The target is a gamma-butyrobetaine hydroxylase-like N-terminal domain-containing protein from Planctomycetia.

Target sequence: MALSLDRIEGTTMTPSAINRHDDIKQLQVVWPDGLDVMVSYRQVRLECHCAHCVDEWTGKPLLDPDTVPLDVAIEKLELRGNYAIKISWTDGHDTGLYTWTRLAEITRNDDSSTI

Starting nanobody, numbered sequentially: QVQLQESGGGLVQAGGSLRLSCAASGNTSNIDFMGWYRQAPGKERELVASIFRSGRTEYADSVKGRFTISRDNAKNTVYLQMNSLKPEDTAVYYCAARVAWSSGSSGDSINIKWYWGQGTQVTVSS

A model of the two together, with the target as the first chain:
Amino acid sequence: MALSLDRIEGTTMTPSAINRHDDIKQLQVVWPDGLDVMVSYRQVRLECHCAHCVDEWTGKPLLDPDTVPLDVAIEKLELRGNYAIKISWTDGHDTGLYTWTRLAEITRNDDSSTI
Amino acid sequence: QVQLQESGGGLVQAGGSLRLSCAASGNTSNIDFMGWYRQAPGKERELVASIFRSGRTEYADSVKGRFTISRDNAKNTVYLQMNSLKPEDTAVYYCAARVAWSSGSSGDSINIKWYWGQGTQVTVSS
């Protein structure tokens, strides 16, 4: 069983910077290995894994994408402990906790269905 | 710009004790976390013990009751007292410090910088 504090380098990195770009509604995540990724606020919001967005028991999505505004934005970005950020969204959703592992999944695997 | 200097590693027999030290220098006022990590050959680096600016401490289950992290604020130094050492404690031990800050009243950005020492070898012989 791995500890839940921080993962070592090589499996999960800690970002070196996380920046809001509100004018274009994108979150920039900069990684220590030089990867610098822009990801839309709506994509990050749709990929929330809190208990309101994903069924804890089955893993099935609970969030209806049609309920997330196209112009959803970040109200507040907070560092939580040594392992995550919390994002408060303009649609009123404020239970979104994104671990470094989750951010890596979002930013290093975002080549999927946006085509 | 934080430099970390580790000392205190070495060879010790099982059941013995060692005390590791990590002295921080440079721009240390924004350090909000210091910790000890270890990495054995062929294994992932793991957190061993941590101390937050508040003084709160946390330990890996494998070392609870045997290891104690402490801090001397006057010297900007963190210690790891390691008692009842076992061969499975053999690893390179790394000191780490985190500097983190955010800008703007609503968190326009979060910046996270980790600083690492060069590592100190701890070898526990049976």

All structures and outcomes here come from a computational model and have not been verified by experiment.

## Trial 1: A stretch of CDR3

Q: What happens with threonine in place of the binder's Ser105 and aspartates in place of Ser106 and Gly107? The starting design has no reliable pose, so their contacts are unknown.

A: Binding is predicted to weaken. The pose stays uncertain, so contacts cannot explain why, and the starting design remains the current lead.

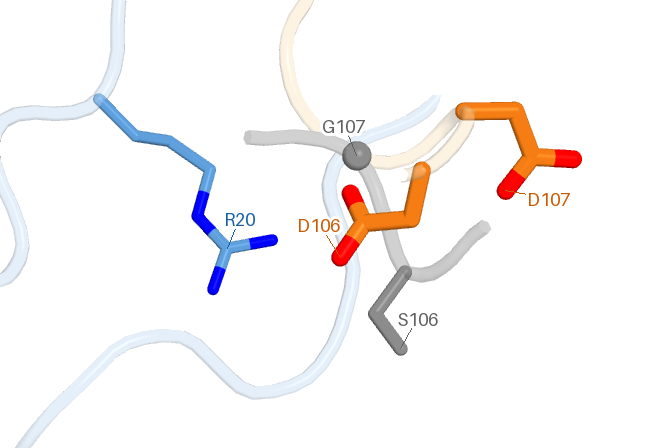
Aspartates in place of Ser106 and Gly107 near target Arg20, with the old binder overlaid on the new pose (old side chains gray, new orange, target blue). The close-ups each come from a single predicted structure, whose polar contacts are dashed; a bond that most other predictions lack is treated as absent in the text.

## Trial 2: Position 106

Q: How about arginine in place of the binder's Ser106, whose partners are still unknown?

A: The modelled interface is essentially unchanged. No dependable pose emerges, and the swap is dropped.

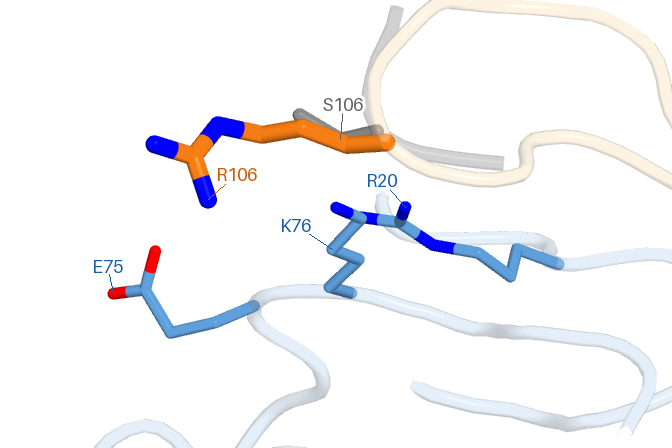
Arginine in place of Ser106, with target Arg20, Glu75 and Lys76.

## Trial 3: The base of CDR3

Q: What does methionine do in place of the binder's Arg98, which also has no established contacts?

A: This design is predicted to bind more tightly and becomes the current lead. A credible pose appears, with Met98 against the target's Asn82. A neutral, flexible chain is probably easier to bury there than a charged one.

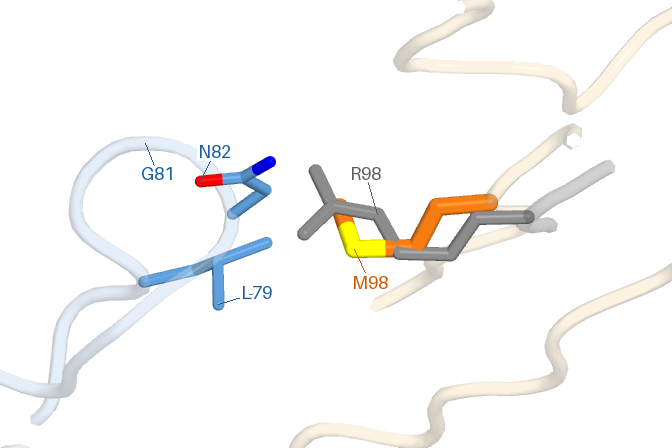
Methionine in place of Arg98, with target Leu79, Gly81 and Asn82.

## Trial 4: Two phenylalanines

Q: What about serine in place of the binder's Phe33 (CDR1) and leucine in place of Phe52 (CDR2)? Both rings touch target Asn82, and Phe52 also meets Gly81.

A: The modelled interface improves, and both swaps are kept. Ser33 hydrogen-bonds to Asn82, while Leu52 rests on Gly81. Smaller side chains may suit this target loop, though neither swap is tested alone.

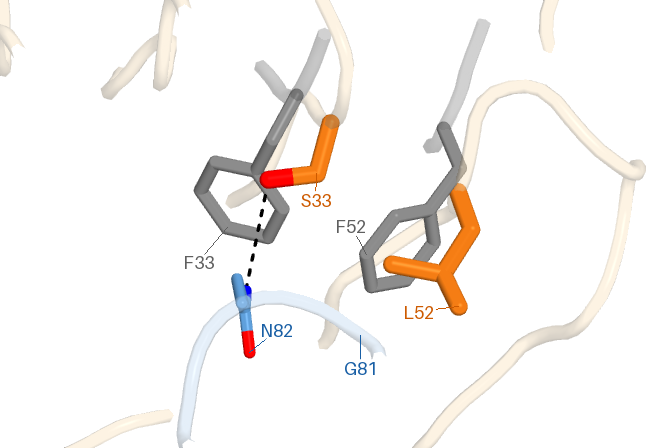
Leucine in place of Phe52 and serine in place of Phe33, with target Gly81 and Asn82.

## Trial 5: Position 109

Q: In CDR3, the binder's Ser109 lies against target Asn19. What if asparagine takes its place?

A: The swap is predicted to strengthen binding and is carried forward. Asn109 hydrogen-bonds to Asn19 and the target's Arg20 backbone, probably thanks to its amide's longer reach. The binder's Asp108 also picks up contacts with target Arg20 and Leu77, while Ser106 loses its backbone hydrogen bonds to them.

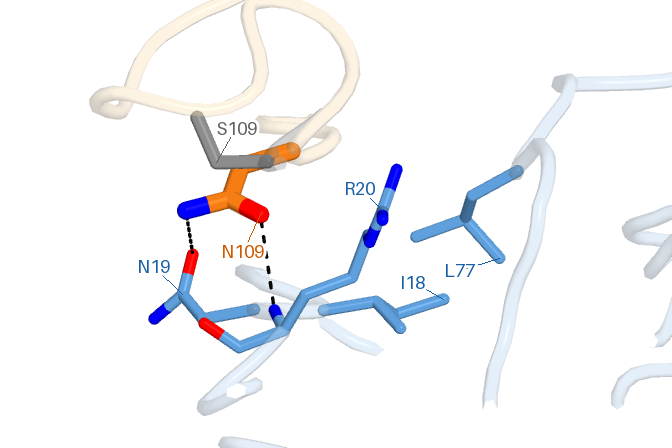
Asparagine in place of Ser109, with target Ile18, Asn19, Arg20 and Leu77.

## Trial 6: CDR1 and CDR3

Q: What follows from histidine in place of the binder's Asp32, which grazes target Leu79, plus arginine in place of Ser106, which touches target Arg20?

A: Tighter binding is predicted, making this the current lead. His32 packs against Leu79 and hydrogen-bonds to the target's Gly81 backbone. Arg106 forms a salt bridge with target Asp22, despite lying near the like-charged Arg20. Either swap could account for the gain.

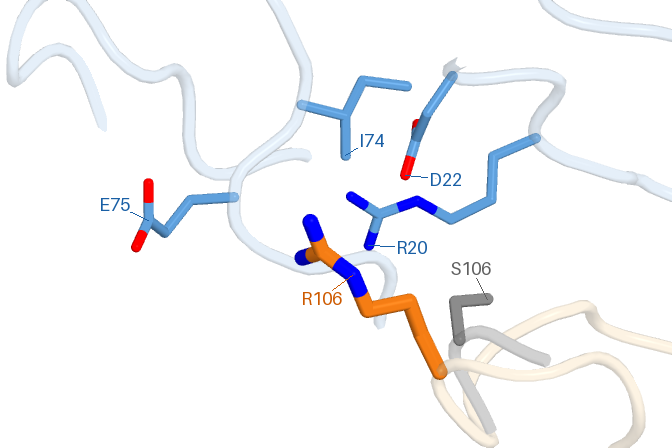
Arginine in place of Ser106, with target Arg20, Asp22, Ile74 and Glu75.

## Trial 7: Three light contacts

Q: What about asparagine in place of the binder's Glu58, valine in place of Ala100 and arginine in place of Asn111? The originals only brush the target, at Asn82, Leu79 and Ser16/Ala17 respectively.

A: The modelled interface deteriorates, so none is kept. Val100 packs against Leu79, but Asn58 has no stable partner and Arg111 adds little. The binder's Asp108 loses its hold on target Leu77, which may explain the decline.

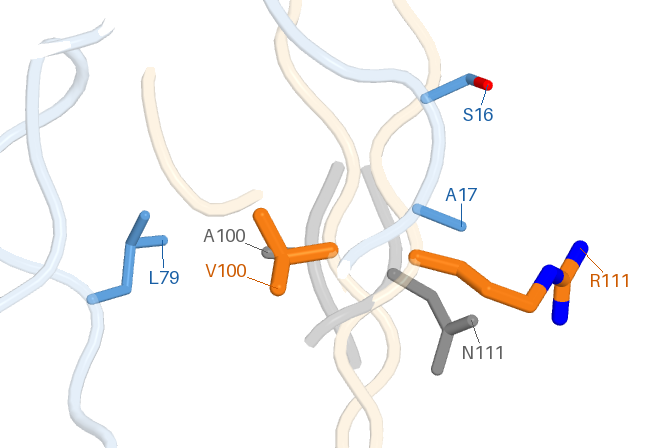
Arginine in place of Asn111 and valine in place of Ala100, with target Ser16, Ala17 and Leu79.

## Trial 8: Position 33

Q: The binder's Ser33 now only skims target Asn82. How does arginine fare in its place?

A: It is predicted to bind much more weakly and is discarded. The pose becomes unreliable, perhaps because a long, charged chain is hard to accommodate beside that target loop.

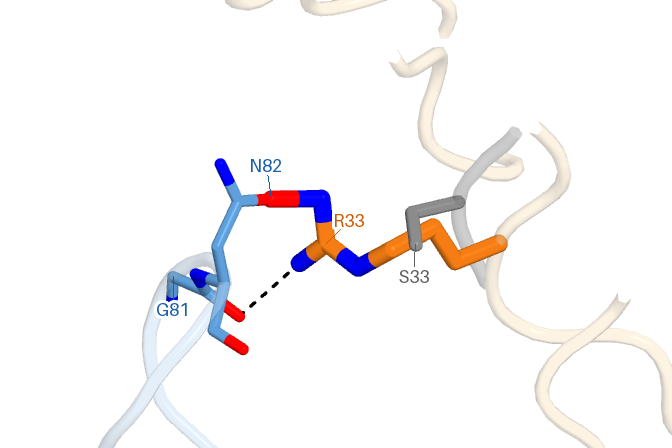
Arginine in place of Ser33, with target Gly81 and Asn82.

## Trial 9: Positions 106, 110 and 112

Q: What comes of isoleucine in place of the binder's Arg106, threonine in place of Ile110 and lysine in place of Ile112? Arg106 meets target Arg20 and Asp22. Ile110 packs against target Glu78, Leu79 and Ile85, and Ile112 against Thr14 and Trp100. Their backbones pair with target Ile18 and Ser16, respectively.

A: Predicted binding weakens sharply, and the current lead stands. No trustworthy pose remains. Making two hydrophobic anchors polar is a plausible cause, though the salt bridge goes too.

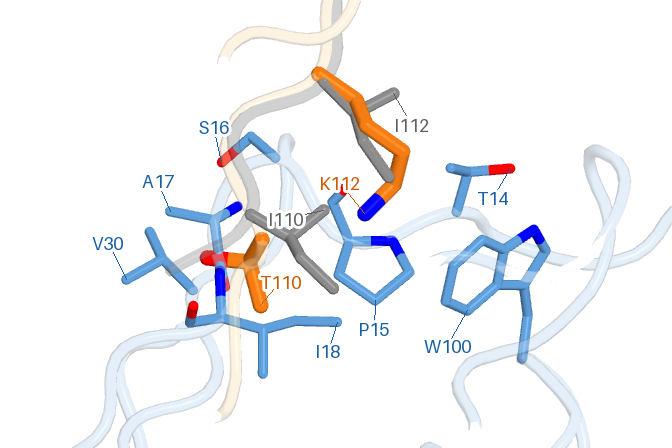
Lysine in place of Ile112 and threonine in place of Ile110, overlaid on the earlier pose near target Thr14, Ser16, Ile18 and Trp100.

## Trial 10: Positions 108 and 112

Q: And asparagine in place of the binder's Asp108, with aspartate in place of Ile112? Asp108 forms a salt bridge with target Arg20 and hydrogen-bonds to Leu77's backbone, while Ile112 sits against target Thr14 and Trp100.

A: The modelled interface deteriorates badly, and both swaps are dropped. The model cannot place the binder with confidence. Losing a charge pair and putting a charge on a hydrophobic patch could each contribute.

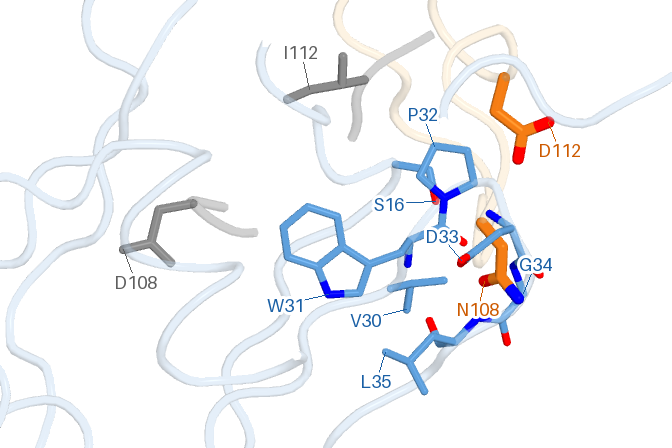
Aspartate in place of Ile112 and asparagine in place of Asp108, overlaid on the earlier pose near target Ser16, Val30 and Trp31.

## Trial 11: Positions 109, 111 and 112

Q: What about glycines in place of the binder's Asn109 and Asn111, and phenylalanine in place of Ile112? On the target, Asn109 bonds to Asn19 and Arg20, Asn111 brushes Ser16 and Ala17, and Ile112 packs against Thr14 and Trp100.

A: Far weaker binding is predicted, so the current lead stays. Phe112 touches more of the target, including Ile18 and Leu79, but Asn109's hydrogen bonds and Asp108's salt bridge disappear. The glycines may also loosen CDR3.

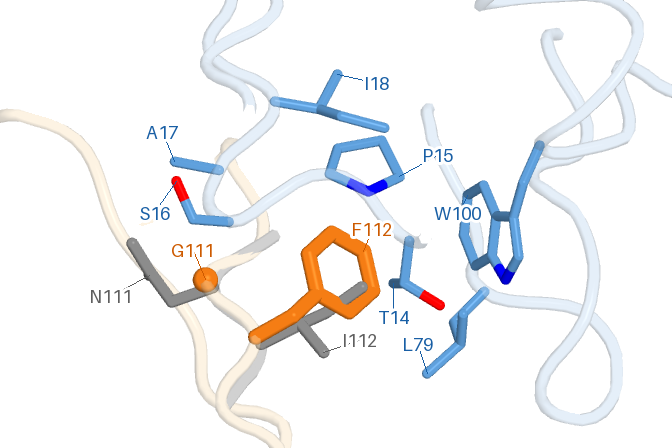
Phenylalanine in place of Ile112 and glycine in place of Asn111, with target Thr14 through Ile18, Leu79 and Trp100.

## Trial 12: Two acidic residues

Q: The binder's Ala100 grazes target Leu79, and Arg106 meets target Arg20 and Asp22. What happens with aspartate in place of Ala100 and glutamate in place of Arg106?

A: The pair is predicted to weaken binding and is set aside. Asp100 still makes little contact, and Glu106 finds no steady partner. Repulsion from Asp22 may play a part.

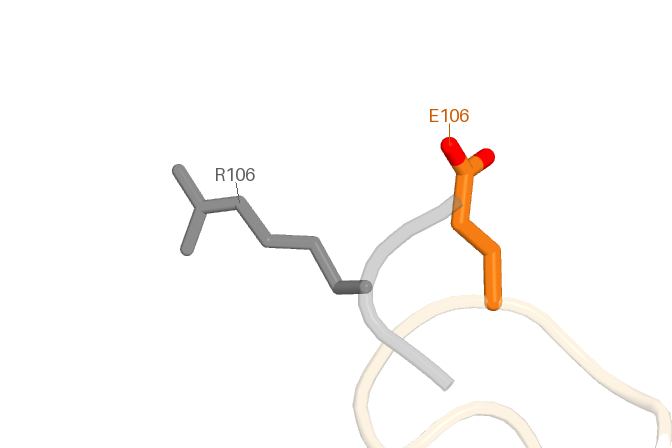
Glutamate in place of Arg106, with the old binder overlaid on the new pose and no target residue near enough to draw.

## Trial 13: Along CDR3

Q: How about valine in place of the binder's Ala100, proline in place of Ser105 and tyrosine in place of Trp114? Ala100 brushes target Leu79, Ser105 has no regular partner, and Trp114 rests on target Thr14.

A: The design is predicted to bind more tightly and becomes the current lead. Val100 packs against Leu79, Tyr114 keeps the Thr14 contact, and Pro105 may stiffen the loop without engaging the target. The binder loses Asn109's hydrogen bond to target Asn19 and Ile110's contact with target Ile85. Valine also appeared in trial 7, so it does not guarantee a gain.

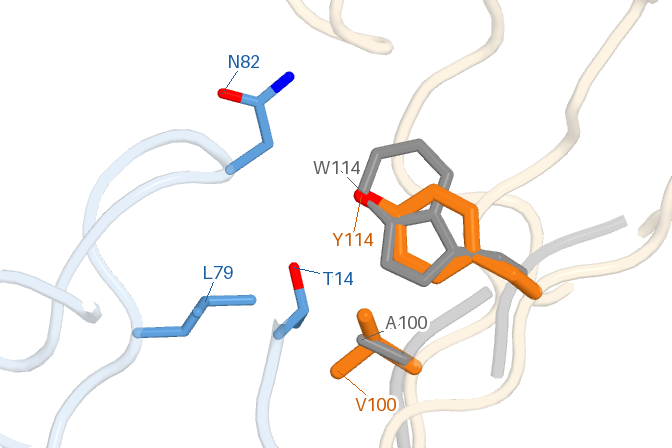
Tyrosine in place of Trp114 and valine in place of Ala100, with target Thr14, Leu79 and Asn82.

## Trial 14: Positions 33, 100 and 114

Q: What about arginine in place of the binder's Ser33, phenylalanine in place of Val100 and glutamine in place of Tyr114? Ser33 skims target Asn82, while the others pack against target Leu79 and Thr14, respectively.

A: The modelled interface deteriorates greatly, and nothing is kept. Arg33 and Phe100 reach Asn82 and Leu79, but Gln114 lets go of Thr14. The binder's Leu52 and Met98 lose contacts with target Gly81 and Asn82, suggesting crowding.

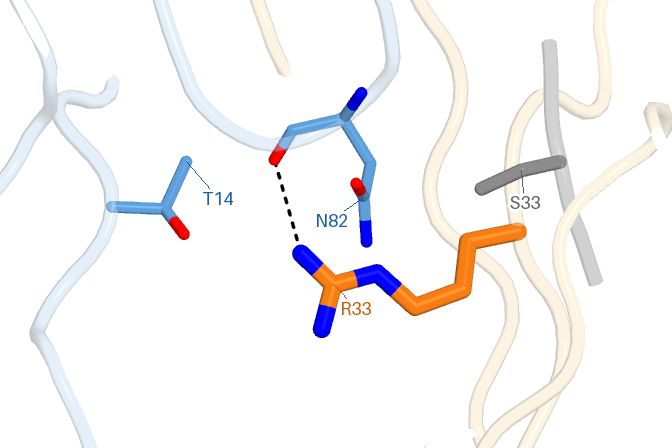
Arginine in place of Ser33, with target Thr14 and Asn82.

## Trial 15: Position 109 again

Q: The binder's Asn109 lies against target Asn19 and hydrogen-bonds to Arg20's backbone. What does tyrosine do in its place?

A: It is predicted to weaken binding substantially and is dropped. Tyr109 touches target Asn19 and His21, but the hydrogen bond is lost and the pose shifts. The ring probably cannot fit where the amide did.

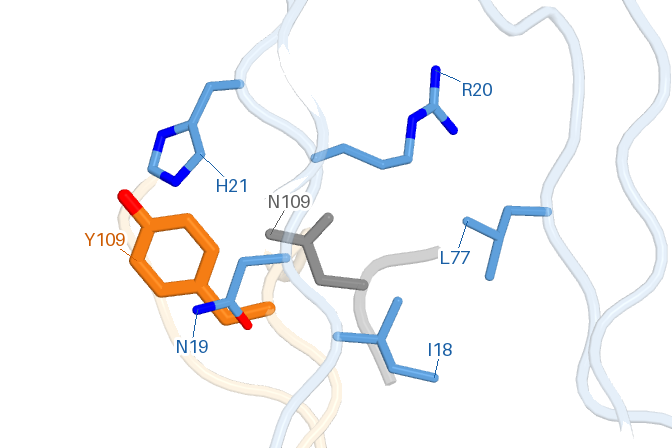
Tyrosine in place of Asn109, with target Ile18 through His21 and Leu77.

## What the target wants

The best design comes from trial 13 and is predicted to bind far more tightly than the start, with a confidently modelled interface.

Final sequence: QVQLQESGGGLVQAGGSLRLSCAASGNTSNIHSMGWYRQAPGKERELVASILRSGRTEYADSVKGRFTISRDNAKNTVYLQMNSLKPEDTAVYYCAAMVVWSSGPRGDNINIKYYWGQGTQVTVSS

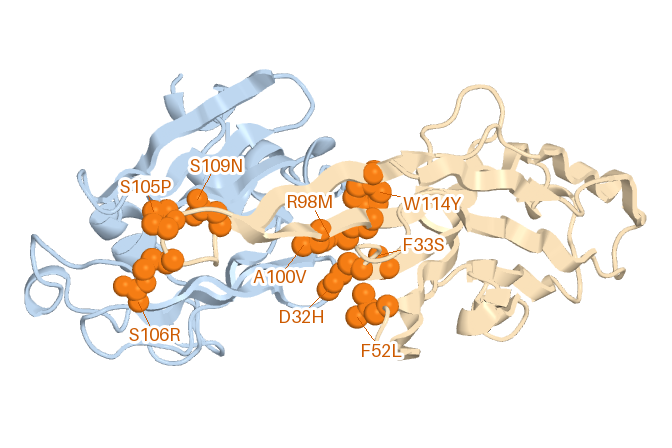
The final complex, with the target pale blue, the binder pale orange and side chains that differ from the start as orange spheres.

The predictions favor a CDR3 that pairs its backbone with the target's Ser16–Ile18 strand, anchored by hydrophobic side chains: Ile110 against target Glu78 and Leu79, and Ile112 against target Thr14 and Trp100. Next to these, they favor aspartate at binder position 108 and a compact amide at 109, both engaging target Arg20, and an aromatic ring at 114 on Thr14. Arginine suits binder position 106, although its Asp22 salt bridge is absent from the final model.

Around target Leu79, Gly81 and Asn82, the model prefers moderately sized, largely neutral binder residues: His32, Leu52, Met98 and Val100, with a small Ser33 and a hydrogen bond from Ser50 to Asn82.

The clearest things to avoid are arginine at binder positions 33 and 98 and tyrosine at 109. Polar replacements for the two isoleucines, glycine at 109 and acids at 100 or 106 also look unfavorable, though they are only tested alongside other swaps.